Antibody variants against biotin carboxyl carrier protein

A lysine beside a methionine, in an exposed loop, is where the biotin carboxyl carrier protein of acetyl-CoA carboxylase holds its biotin. That loop formed part of the site for an antibody Fv designed against a version of the protein from Gammaproteobacteria. All structures and mutation effects described here were computed, not measured.

Target sequence: MDIKKINRLIKLVKKTKITELEISNKDESIRINYLNNKYLTNNLNYNLYNKKNTEYKKEKKTKELTGHKIRSPMVGTFYITPNPTSKPFITIGQKINIGDTLCIIEAMKIMNHIESDKSGIIKSILIKNGQPVEFNEPLIIIE

Starting design: VH: QVQLVQSGAEVKKPGASVKVSCKAFGYTFTDYSYHWVRQAPGQGLEWVGWINVYYGIANYAQKFQGRVTMTRDTSISTAYMELSRLRSDDTAVYYCARRTEYGWAFGIWGQGTMVTVSS VL: DIQMTQSPSSVSASVGDRVTIACRASESINNRLNWYQQRPGKAPQLLIYAADKLQSGVPSRFSGSGSGTDFTLTINSLQPEDFATYYCQQTLQYPFTFGGGTKLEIK

Numbering runs sequentially along each chain and follows no antibody scheme. Antibody residues are marked heavy or light, and all others belong to the target.

In the starting model, heavy D31, N52, Y54 and Y55 gathered around the target's M108 and K109. In CDR-H3, heavy R99, Y102 and W104 covered V75, G76 and the stretch from P132 to F135. The light chain rested against Q131 and P132 and formed salt bridges with K128, E134 and E137. This design was the first lead, and each trial was made on, and compared with, the current lead.

The first trial was heavy N59S, in CDR-H2, and the variant's predicted affinity was about the same. The asparagine had only grazed target N43, and in a shifted pose the serine found no lasting partner. There seems to have been little to lose here, and the mutation was not kept.

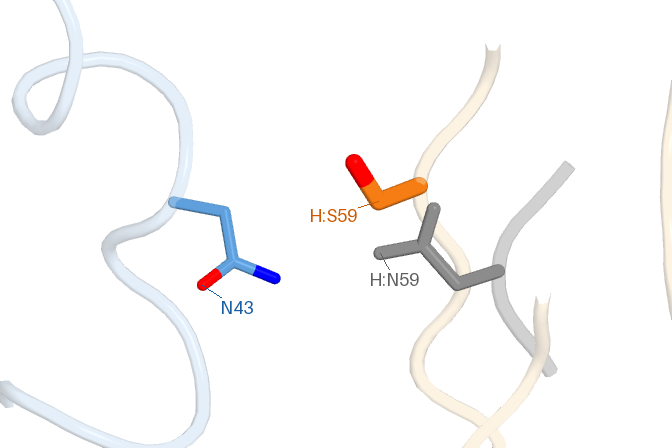
Heavy N59S near target N43, with the old side chain in gray, the new one in orange and the target in blue. Each close-up shows one of several predicted models, with close polar atoms joined by dashes; the text counts only contacts that most of the models share.

Heavy V53A, in the same loop, appeared strongly unfavorable to predicted binding. The valine had barely reached target M108, yet with alanine the antibody could not be placed with confidence. So slight a contact does not explain the loss, though the valine may have supported the loop between heavy N52 and Y54.

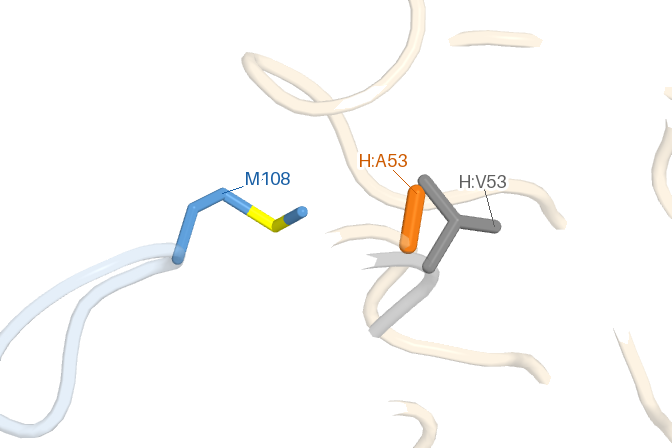
Heavy V53A beside target M108, laid onto the lead's pose.

The next trial combined heavy Y54E, heavy Y102I and light Y94L, and one would expect this variant to bind far more weakly than the current lead. Heavy Y54 had lain against target M108 and K109, heavy Y102 against F135, with a hydrogen bond between their backbones, and light Y94 against P132. No reliable pose remained. Losing aromatic packing across the site is a plausible cause, but no single mutation can be blamed.

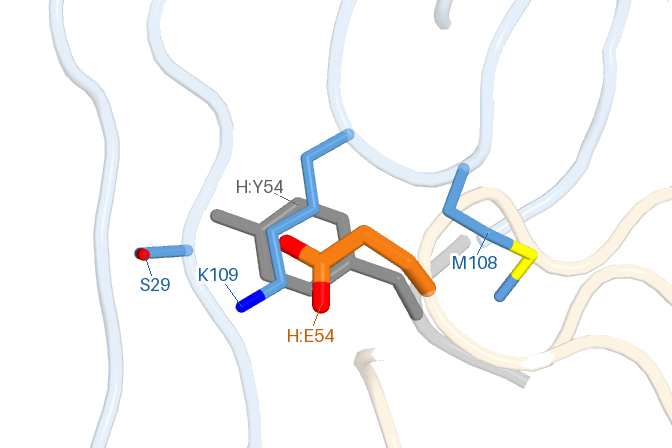
Heavy Y54E with target S29, M108 and K109, laid onto the lead's pose.

For heavy Y32F, N52M and R99L together, binding was expected to fall steeply. Heavy Y32 had only brushed target M108, while heavy N52 had pressed against it and hydrogen-bonded to its backbone. Heavy R99 had rested on V75. The variant gave no trustworthy complex. Methionine cannot donate asparagine's hydrogen bond, which may have contributed, although the effects were not separated.

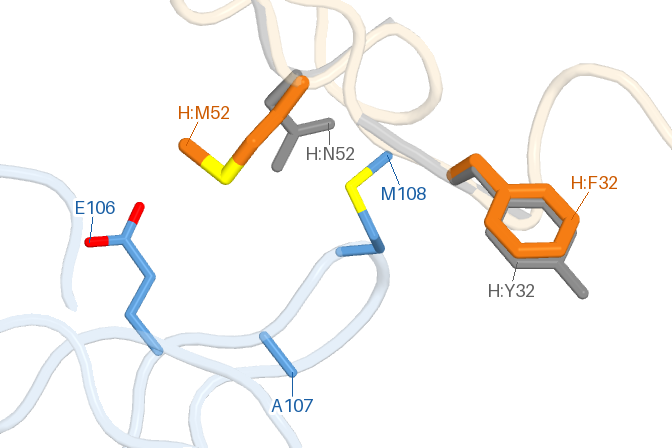
Heavy N52M and Y32F with target E106, A107 and M108, laid onto the lead's pose.

With heavy R99M alone, predicted affinity decreased sharply. The arginine had packed against target V75, and the methionine variant had no dependable pose. A hydrophobic side chain might look well suited to a valine, so the arginine probably did more than pack, perhaps helping to organize CDR-H3 through its charged tip.

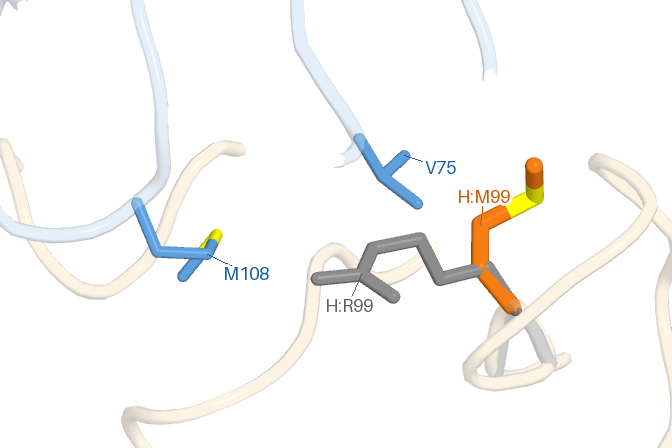
Heavy R99M with target V75 and M108, laid onto the lead's pose.

Heavy Y32R, heavy S33R and light S28G, placed together in the current lead, seemed highly unfavorable to modelled binding. Both heavy positions had skimmed target M108, and light S28 had lacked a consistent contact. The variant's placement was uncertain. Long, positive side chains may be a poor match for hydrophobic M108 and positive K109, but this trial could not single out a cause.

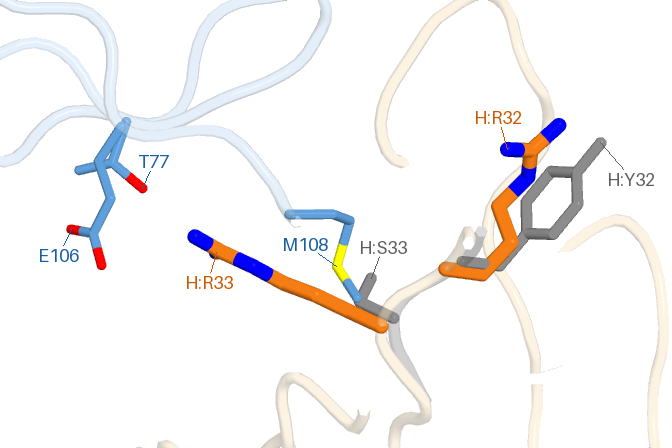
Heavy S33R and Y32R with target T77, E106 and M108, laid onto the lead's pose.

Light Y94W, in CDR-L3, would be expected to bind more tightly than the current lead. The tyrosine had packed only against target P132. As the pose shifted, the tryptophan covered both Q131 and P132 and hydrogen-bonded to the backbone of G130, while its own backbone bonded to Q131. Light L92 lost its packing against Q131, but a broad indole ring with a hydrogen bond donor apparently suited this strand well enough to compensate. The variant became the current lead.

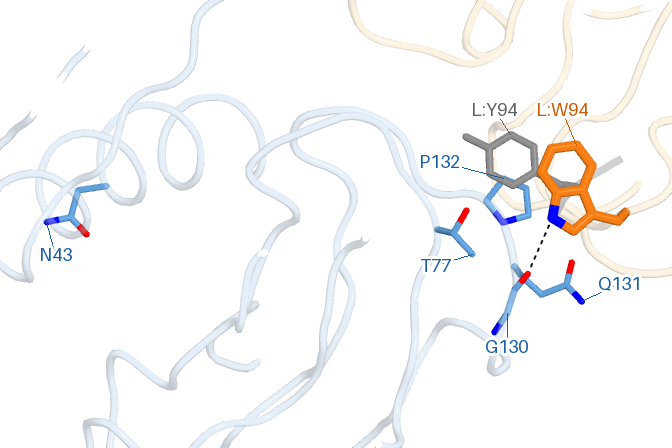
Light Y94W with target N43, T77, G130, Q131 and P132.

For heavy Y27R, heavy G103Q and light L92K together, the prediction was for binding to rise. Heavy position 27 had no stable contact before or after. Heavy G103 had barely met target V75 and E134, whereas the glutamine packed against E134. Light K92 exchanged the leucine's faint contacts for a place near target K57, a pairing of like charges that would not normally help.

The pose also moved, adding packing of heavy S33 against target M108, heavy I57 against L40 and heavy W104 against E134. This trial alone could not divide the credit, and all three mutations were carried forward.

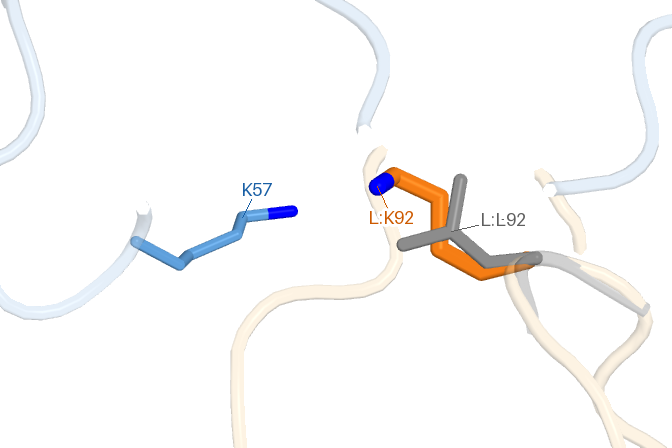
Light L92K near target K57, with the previous binder laid onto the new pose.

Heavy Q103G then put the glycine back, and predicted affinity decreased. Packing against target E134 faded to a light touch. Heavy Y102 lost its packing and backbone bond with F135, and light R32 lost its bond to the P132 backbone, although heavy N52 gained one to E106. The reversal isolated a contribution from the glutamine, which may have steadied its neighbors as well as touching the target. Heavy Q103 stayed.

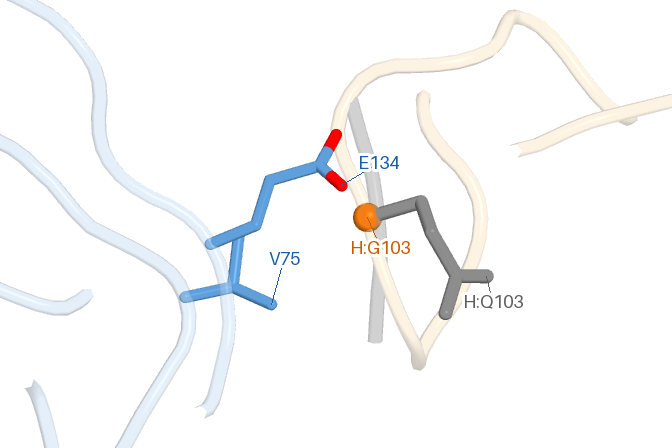
Heavy Q103G with target V75 and E134, with the lead laid onto the variant's pose.

Heavy S33Y, in CDR-H1, looked very unfavorable to computed binding. The serine had sat against target M108. The tyrosine made hydrogen bonds to T77 and E106, and heavy N52 also bonded to E106. In the altered pose, however, heavy N52 lost both its packing and its hydrogen bond with M108, and heavy I57 left L40. The bulky ring probably displaced contacts worth more than those it added.

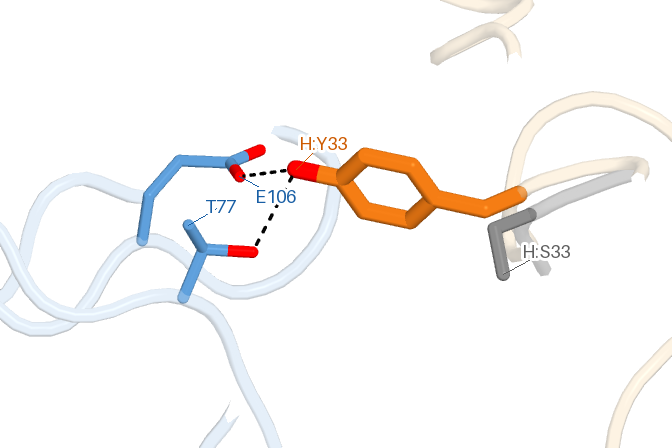
Heavy S33Y with target T77 and E106, with the lead laid onto the variant's pose.

One would expect heavy A105Y, in CDR-H3, to bind far more weakly than the current lead. The alanine had only just reached target E134, and the tyrosine variant could not be positioned reliably. The contacts offer little explanation, though the loop may have lacked room for a large ring.

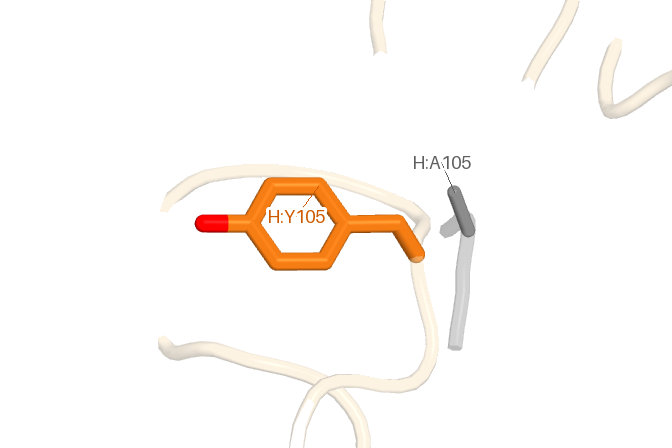
Heavy A105Y, with no target residue near enough to be drawn.

For light Q93S, in CDR-L3, binding was expected to hold roughly steady. The glutamine had packed against target Q131, while the serine, in a shifted pose, only brushed Q131 and P132. That packing seemed dispensable, but the current lead was left unchanged.

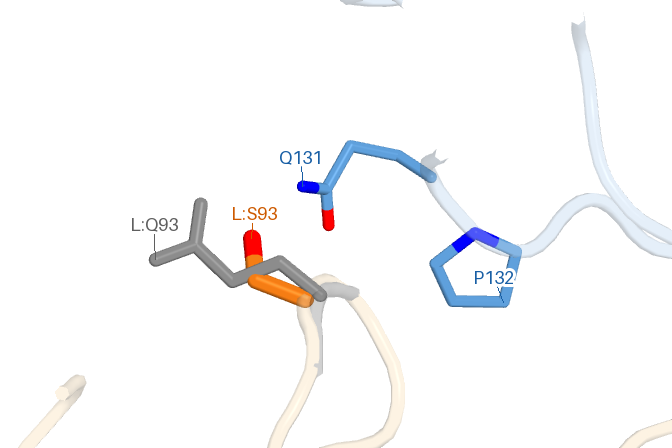
Light Q93S with target Q131 and P132, with the lead laid onto the variant's pose.

With heavy Y55T, in CDR-H2, predicted affinity increased. The tyrosine had leaned on target L35, L40 and K109 and hydrogen-bonded to the K109 backbone, whereas the threonine merely grazed M108. These contacts do not explain the gain, although a smaller residue might have let the loop settle more easily. This variant became the current lead.

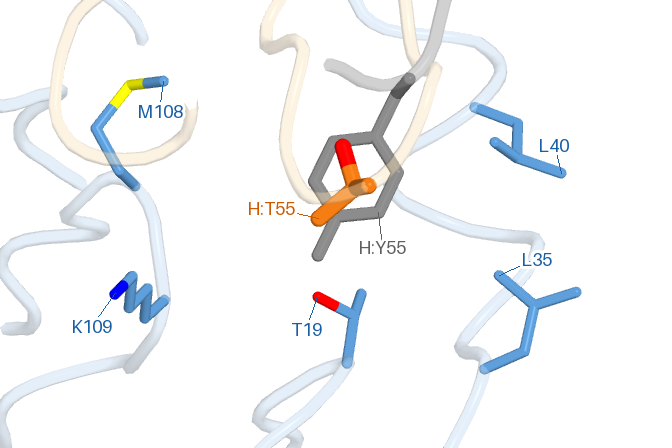
Heavy Y55T with target T19, L35, L40, M108 and K109.

Heavy S33Y was then tried in this new background, where it again seemed strongly unfavorable to predicted binding. The serine's faint contact with target M108 gave way to tyrosine hydrogen bonds with T77 and E106. The pose shifted, bringing heavy Y32 against M108 and K109, but heavy N52 again traded its hold on M108 for a bond to E106, and heavy D31 lost its salt bridge to K109. The repeated pattern suggests that tyrosine here disturbed the grip on the target loop. The serine was retained.

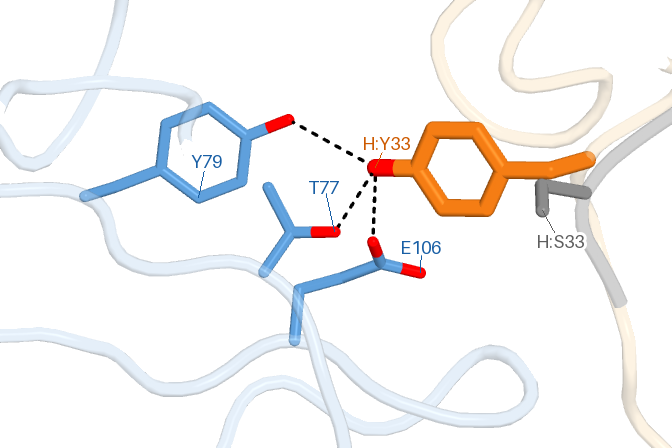
Heavy S33Y with target T77, Y79 and E106, with the lead laid onto the variant's pose.

The best design overall carried heavy Y27R, Y55T and G103Q with light L92K and Y94W. It ranked far above the start in predicted binding, and its interface was modelled with moderate confidence.

Final design: VH: QVQLVQSGAEVKKPGASVKVSCKAFGRTFTDYSYHWVRQAPGQGLEWVGWINVYTGIANYAQKFQGRVTMTRDTSISTAYMELSRLRSDDTAVYYCARRTEYQWAFGIWGQGTMVTVSS VL: DIQMTQSPSSVSASVGDRVTIACRASESINNRLNWYQQRPGKAPQLLIYAADKLQSGVPSRFSGSGSGTDFTLTINSLQPEDFATYYCQQTKQWPFTFGGGTKLEIK

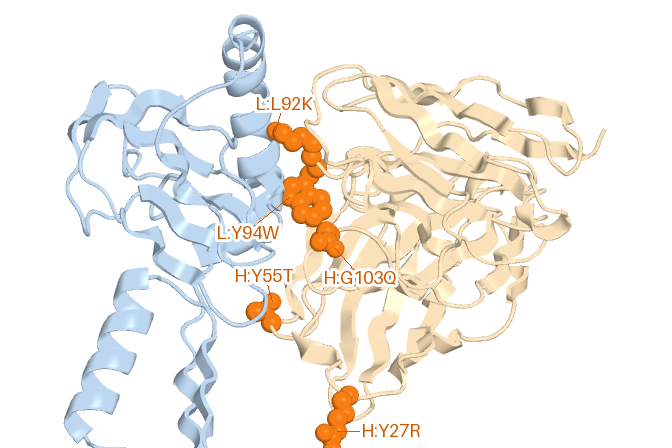
The final complex, with the target in pale blue, the binder in pale orange and the side chains that differ from the start as orange spheres.

Against this target, the predictions favor aromatic packing combined with hydrogen bonds to the backbone. Along G130 to P132, that means tryptophan at light 94, with light F96 alongside. Heavy W104 spans V75, G76, P132 and E134, and heavy Y102 pairs with F135, though neither was tested alone. Around the acidic E134 and E137, the favored design has glutamine at heavy 103, a hydrogen bond from light T91 and salt bridges from light R32. Against V75, arginine at heavy 99 is preferred to methionine.

At target M108 and K109, the favored arrangement has an amide at heavy 52 for the backbone, an aromatic ring at heavy 54 and an acid at heavy 31 for the lysine, with valine at heavy 53 and the compact threonine at heavy 55. The predictions argue against replacing the small residues at heavy 33 and 105 with tyrosine, removing several interface aromatics at once, or gaining new hydrogen bonds at the cost of the hold on M108.